# Designing a minibinder for arsenate reductase

A protein surface rich in charged and polar groups poses a chemical problem: water already solvates it well, and a binder must pay for the water it displaces. The site studied here, on an arsenate reductase from Betaproteobacteria, mixed lysines, arginines and an aspartate with threonines, exposed backbone and a few nonpolar side chains. The starting binder was a 69-residue miniprotein that met it with two helices.

Target sequence: MSTSATTVTLYGIPNCDTVKKARTWLDTNGIAYTFHDFKKAGLDAAQVNAWLKDVPWDVLVNRKGTTWRALSDVRKAAIIDNASATALMLESPSVIKRPVLQRHDGQPTQVGFSDVLYQQFFAIQS

Starting binder sequence: PPPSLKDVLDILDNIFDRIVKRLLEKNGGKLSEDMKDFIDNFEDRVVRRVKRVVKRYYRRHGLYYLLNQ

All structures and outcomes below were computed, and none was measured. Each variant was built from, and compared with, the working design, meaning the best one up to that point.

## K21D/N41F

Binder Lys21, on the first helix, lay near the similarly charged target Lys76. Binder Asn41, on the second, rested against target Asp17 and hydrogen-bonded to the backbone of Asn15 and Asp17. When K21D/N41F was introduced, predicted binding was greatly weakened.

Neither new residue kept a stable contact, and binder Val20 and Glu33 lost their contacts with target Thr66 and Lys39, respectively. A phenyl ring cannot replace an amide's hydrogen bonds, so N41F was the likelier cause, although neither mutation was tested alone.

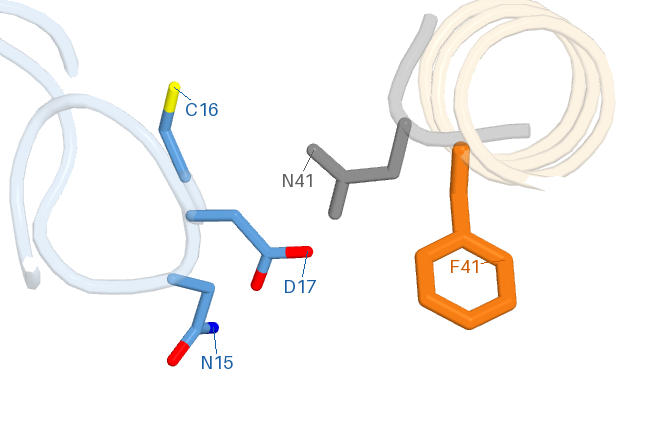
Binder mutation N41F beside target Asn15, Cys16 and Asp17, with the old side chain gray, the new one orange and target residues blue. These views use one predicted model apiece and draw its polar contacts as dashes; the text follows the consensus of the predictions, so the two can differ.

## D13W/E43Y

Binder Asp13, on the first helix, formed salt bridges with target Lys64 and Arg69, and its backbone hydrogen-bonded to Arg69. Binder Glu43, on the second, also paired with Arg69. According to the prediction, D13W/E43Y bound worse than the working design.

Trp13 lay against both basic residues and kept the backbone bond, while Tyr43 only grazed them. Replacing both carboxylates with rings probably left this positive patch short of polar partners, though the blame could not be apportioned.

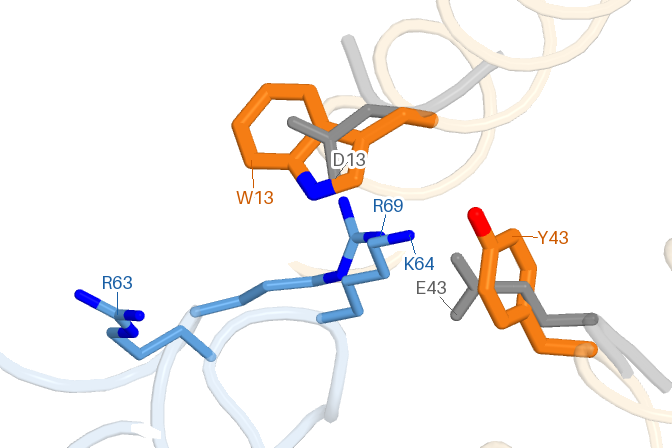
Binder mutations D13W/E43Y with target Arg63, Lys64 and Arg69.

## V20E

Binder Val20, on the first helix, nestled against target Thr66, Arg69 and Ala70. The V20E mutant was expected to bind less avidly than the working design.

Glu20 gained a hydrogen bond to Thr66 and a salt bridge to Arg69, but lost touch with Ala70. The binder's Asp13 and Glu33 also gave up salt bridges to target Lys64 and Lys39. The new polar bonds apparently did not repay the cost of desolvating a carboxylate where a small hydrocarbon had fitted.

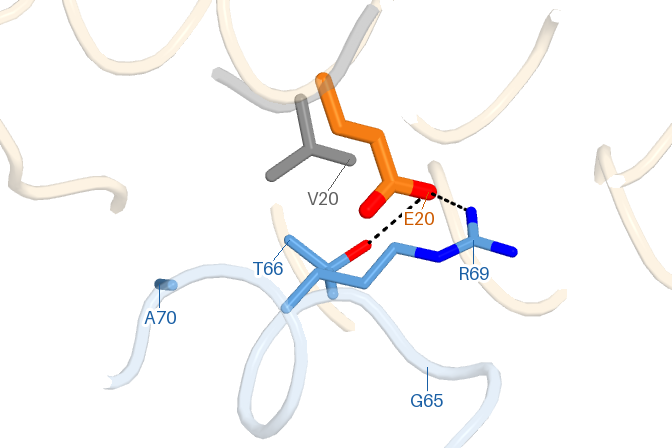
Binder mutation V20E with target Gly65, Thr66, Arg69 and Ala70.

## D37W

Binder Asp37, on the second helix, formed a salt bridge with target Lys39. With D37W in place, modelled binding was essentially unchanged.

The indole spread across target Ile13, Phe38, Lys39, Pro93, Ser94 and Arg98. Binder Asp34 took over the pairing with Lys39, while binder Asp13 lost its bridge to Lys64. Gains and losses may have cancelled; a broader footprint alone did not make a better design.

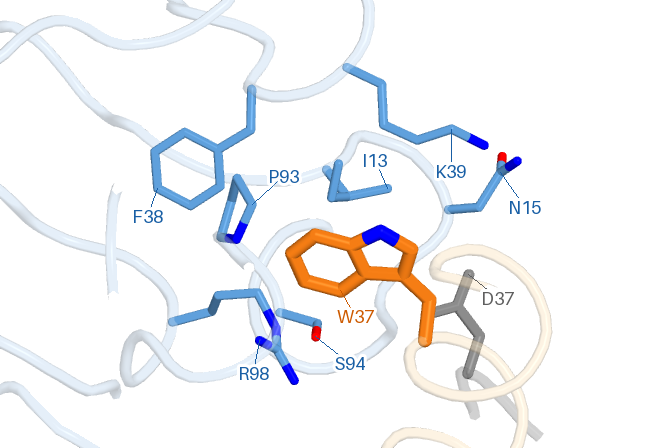
Binder mutation D37W with target Ile13, Phe38, Lys39, Pro93, Ser94 and Arg98 among the residues drawn.

## E43Q

Binder Glu43 held a salt bridge to target Arg69, and this mutation removed its charge while keeping its shape. The E43Q variant was predicted to bind better than the working design, and it became the new working design.

Gln43 hydrogen-bonded to Arg69 and also to the backbone of target Lys64. A carboxylate can only accept hydrogen bonds, whereas an amide can donate them too and costs less to desolvate. That versatility probably outweighed the lost ion pair.

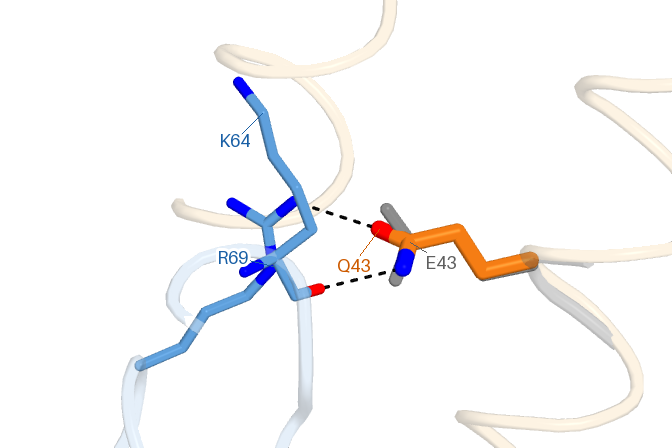
Binder mutation E43Q with target Lys64 and Arg69.

## I39M/R45H

On the binder's second helix, Ile39 leaned on target Thr66 and Arg45 paired with target Asp17. The I39M/R45H mutant was expected to bind about as well as the working design.

Met39 maintained the Thr66 contact, although binder Lys36 lost its own, and His45 found no lasting partner. The Arg45 salt bridge therefore seemed dispensable, as solvent-exposed ion pairs often are.

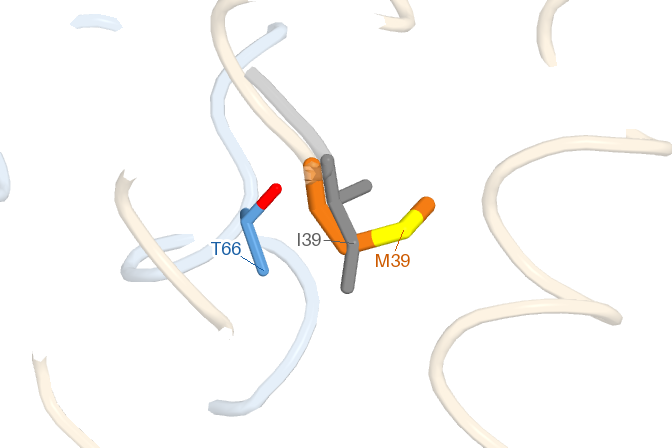
Binder mutation I39M with target Thr66.

## L31Y/K36R

Binder Leu31, in the loop between the helices, just brushed target Thr66, while Lys36, on the second helix, lay against it. Introducing L31Y/K36R weakened predicted binding.

Tyr31 made no persistent contact, and Arg36 touched and hydrogen-bonded to both target Thr66 and Thr67. Elsewhere, binder Val20 left target Ala70, and binder Asn41 lost its bond to the Asn15 backbone. Either larger side chain might have nudged the binder away from these contacts.

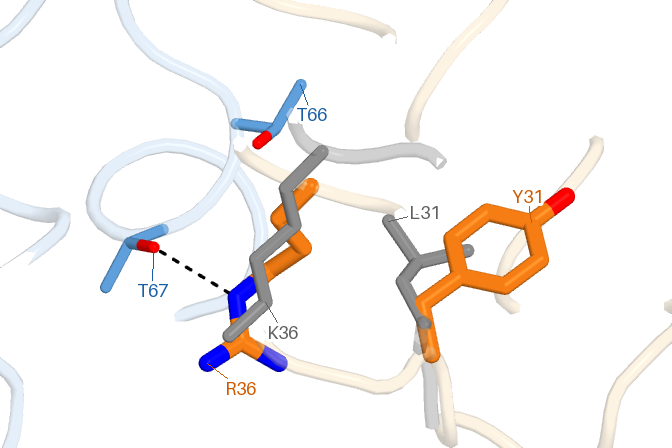
Binder mutations L31Y/K36R with target Thr66 and Thr67.

## I39V

This mutation shortened binder Ile39, a neighbor of target Thr66, by one carbon. According to the prediction, the I39V variant bound no differently from the working design.

Val39 scarcely reached Thr66, suggesting that close contact from this position contributed little.

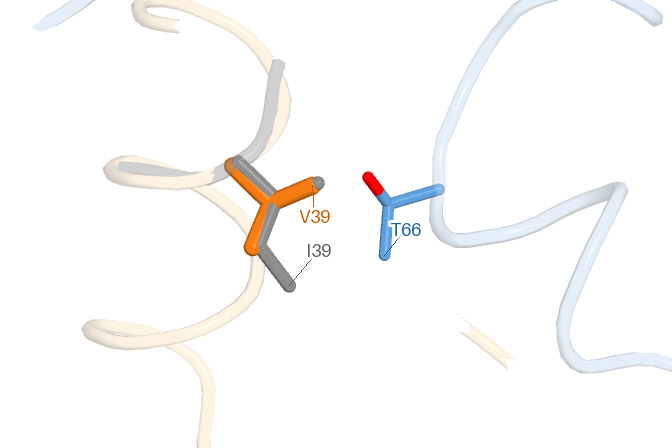
Binder mutation I39V with target Thr66.

## F16N/K36Y

Binder Phe16, on the first helix, made only glancing contact with target Arg69, and binder Lys36 still lay against Thr66. The F16N/K36Y mutant was expected to bind less avidly than the working design.

Asn16 remained marginal, while Tyr36 covered target Thr66, Thr67 and Ala70. Binder Val20 again lost Ala70, and binder Asp13 lost its bridge to Lys64. The tyrosine may have crowded out the valine, but removing Phe16 could also have disturbed the binder's own helix packing.

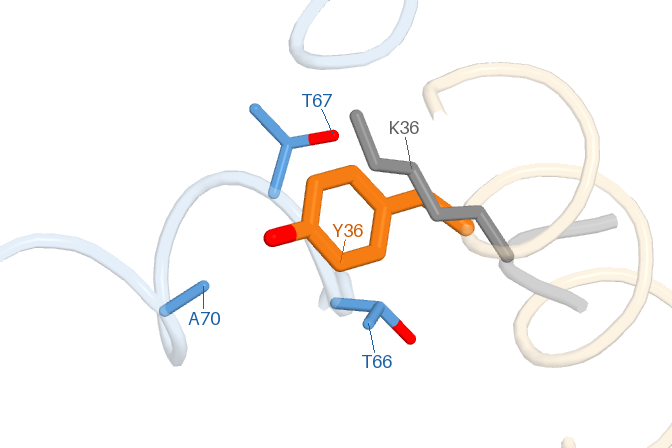
Binder mutation K36Y with target Thr66, Thr67 and Ala70.

## D37Y

Here tyrosine replaced binder Asp37, the salt-bridge partner of target Lys39. When D37Y was introduced, computed binding stayed essentially the same.

Tyr37 settled against target Ile13, Asn15 and Lys39. As with tryptophan, the added surface contact appeared to roughly balance the lost ion pair.

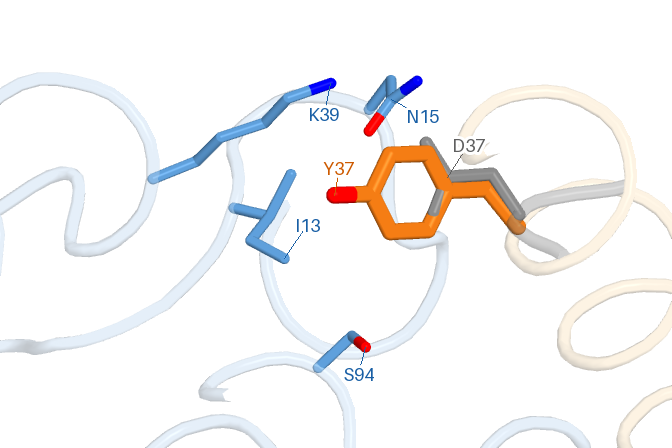
Binder mutation D37Y with target Ile13, Asn15, Lys39 and Ser94.

## K36I/D37I

These adjacent binder residues faced different partners: Lys36 touched target Thr66, and Asp37 paired with target Lys39. The K36I/D37I variant was predicted to bind better than the working design, and both mutations were carried forward alongside E43Q.

Ile36 preserved the Thr66 contact, and Ile37 fitted against target Ile13 and Asn15. Binder Glu33 lost its salt bridge to Lys39 and its hydrogen bond to Ser94. Compact hydrocarbons plausibly covered these surfaces without the desolvation cost of charges or the bulk of rings. Neither isoleucine was tested alone, so the credit belonged to the pair.

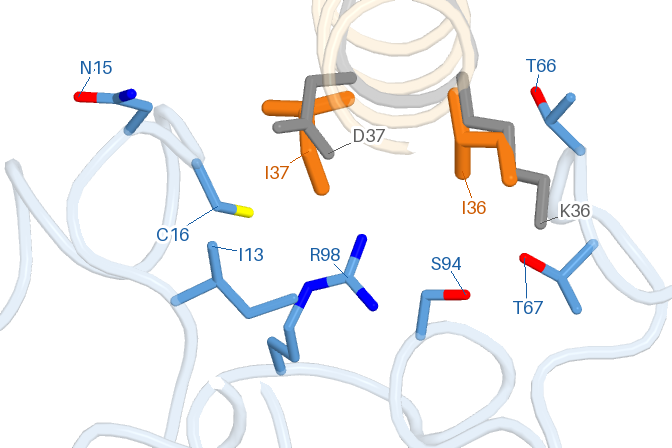
Binder mutations K36I/D37I with target Ile13, Asn15, Thr66 and Thr67 among the residues drawn.

## R60K

Binder Arg60, far along the second helix, had no regular partner on the target. The R60K mutant was expected to bind just as the working design did.

Lys60 kept the positive charge and likewise stayed clear of the interface.

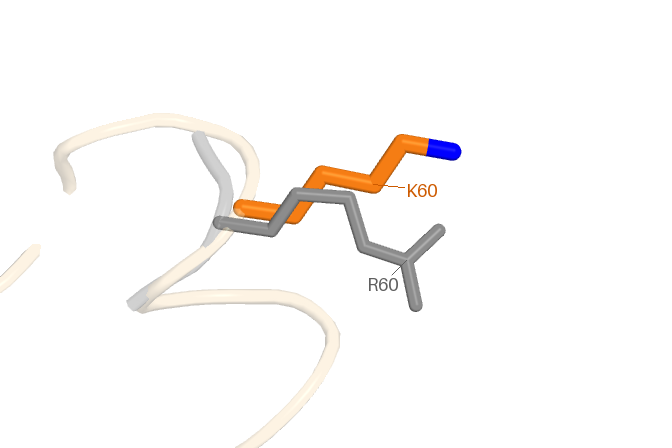
Binder mutation R60K, with no target residue close enough to draw.

## I39L

Binder Ile39, resting on target Thr66, was exchanged for its isomer. Introducing I39L left predicted binding essentially unchanged.

Leu39 touched the same threonine, so the placement of the side-chain branch seemed unimportant.

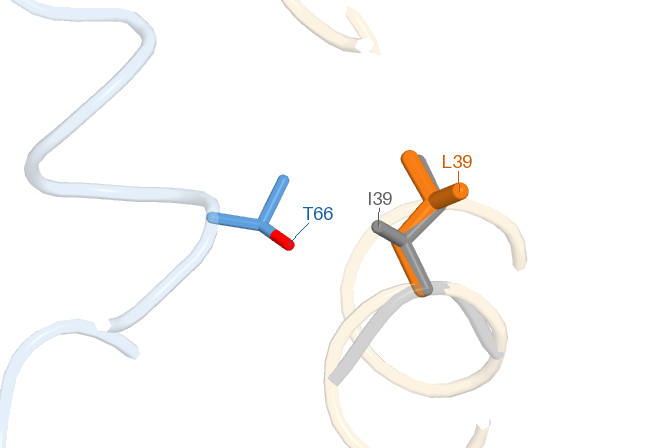
Binder mutation I39L with target Thr66.

## N14K/V54L

Neither binder Asn14, on the first helix, nor Val54, on the second, consistently touched the target. In the model, N14K/V54L bound no differently from the working design.

Lys14 and Leu54 also stayed out of contact, which probably explained why the added charge and bulk were tolerated.

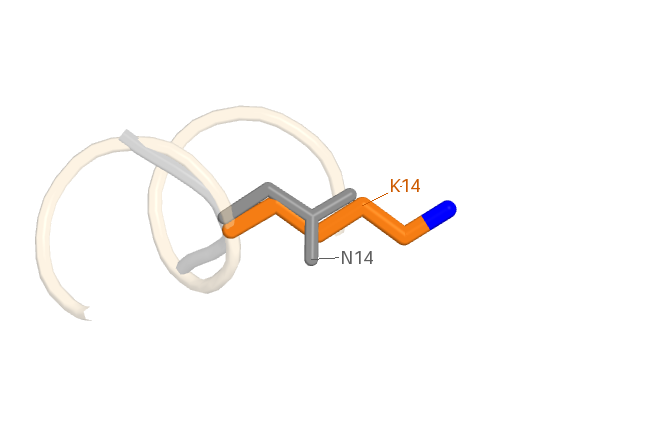
Binder mutation N14K, with no target residue near enough to show.

## I36V/I39V

Binder Ile36 and Ile39, a helical turn apart, both bore on target Thr66. The I36V/I39V mutant was expected to bind about as avidly as the working design.

Both valines reached Thr66, suggesting that small branched side chains sufficed around this threonine.

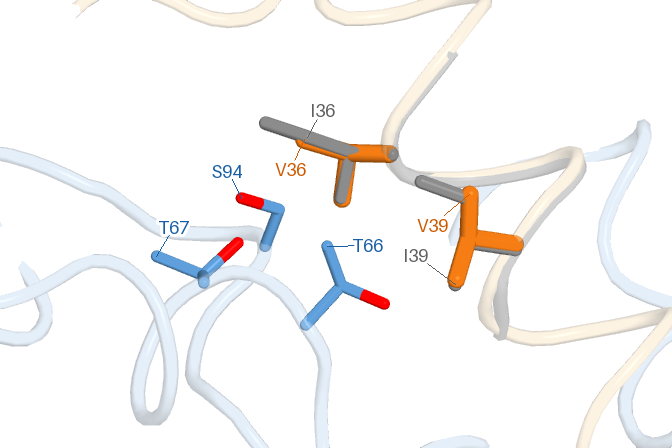
Binder mutations I36V/I39V with target Thr66, Thr67 and Ser94.

## L67I

Binder Leu67 sat in the C-terminal tail without a stable target contact. When L67I was introduced, modelled binding remained about the same.

Ile67 was equally uninvolved, so the swap had no evident way to affect the interface.

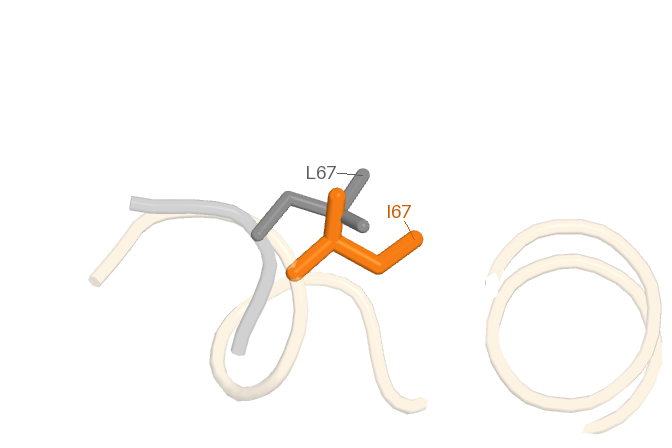
Binder mutation L67I, with no target residue within drawing range.

## R48Y

Binder Arg48, on the second helix, placed its positive charge near that of target Lys21. According to the prediction, the R48Y variant bound much as the working design did.

Tyr48 removed the potential repulsion but gained no lasting contact. Any repulsion had probably been weak, since flexible charged side chains can move apart and be screened by water.

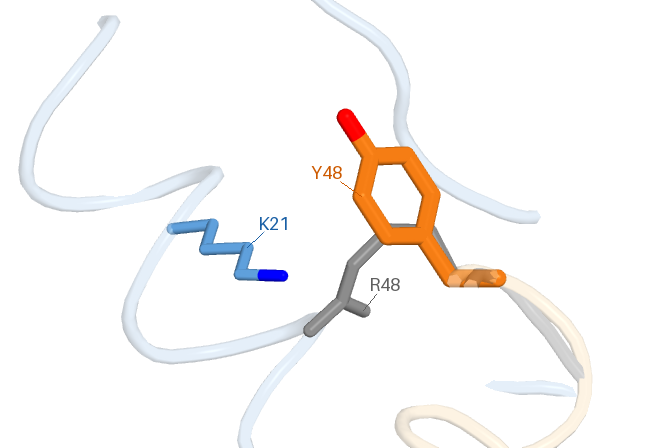
Binder mutation R48Y with target Lys21.

## V53I

Binder Val53, on the second helix, lay outside the interface. The V53I mutant was expected to bind just as the working design did.

The extra carbon of Ile53 brought no target residue into steady reach.

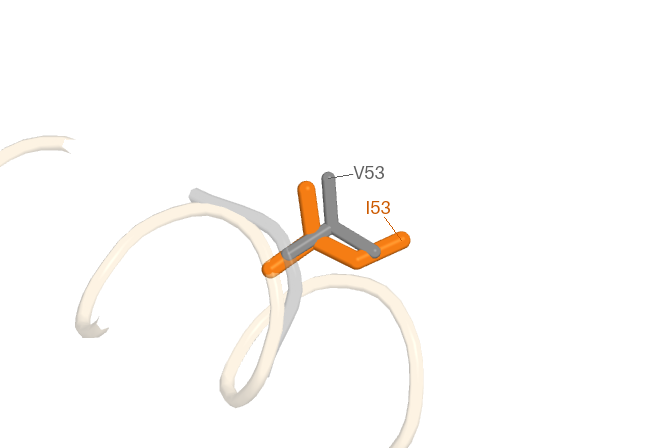
Binder mutation V53I, with no target residue close enough to appear.

## The final design

The best design carried K36I/D37I/E43Q. It was predicted to bind far better than the starting design, and its interface was modelled with confidence.

Final binder sequence: PPPSLKDVLDILDNIFDRIVKRLLEKNGGKLSEDMIIFIDNFQDRVVRRVKRVVKRYYRRHGLYYLLNQ

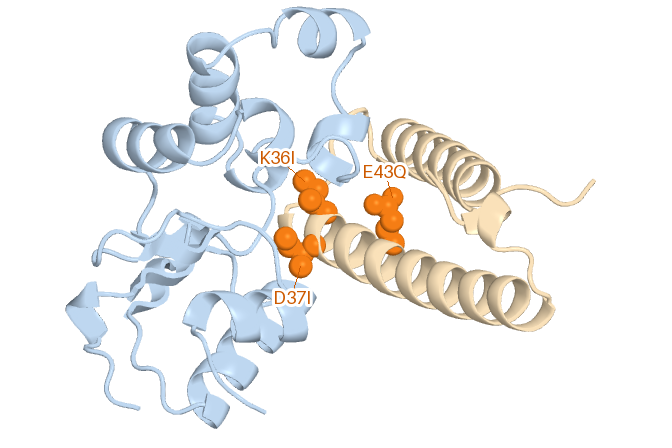
The whole final complex, with the target pale blue, the binder pale orange and the side chains that differ from the start as orange spheres.

## What this target wants from a binder

The predictions favored compact nonpolar side chains around target Thr66 and Ala70, supplied by binder positions 20, 24, 36 and 39. Valine suited position 20 better than glutamate did, position 36 accepted isoleucine or valine, and position 39 tolerated every nonpolar substitute tried. Isoleucine at binder position 37, facing target Ile13 and Asn15, helped when introduced with Ile36, whereas aromatic rings there brought no gain.

Around this patch, the predictions favored polar groups matched to the target's backbone as well as its side chains. Binder Gln43 linked the Lys64 backbone to Arg69, and binder Asn41 held the backbone of target Asn15 and Asp17. Binder Asp13 and Asp17 paired with target Arg69, Asp13 also with Lys64, and binder Asp40 bonded to Thr66 and Arg98, although none of these acids was tested alone.

The clearest thing to avoid was a carboxylate at binder position 20. Aromatics at 41 or at 13 and 43, and arginine or tyrosine at 36, were also disfavored, with the caution that each came in a double mutant. Changes at binder positions 45 and 48, or away from the interface, made little predicted difference.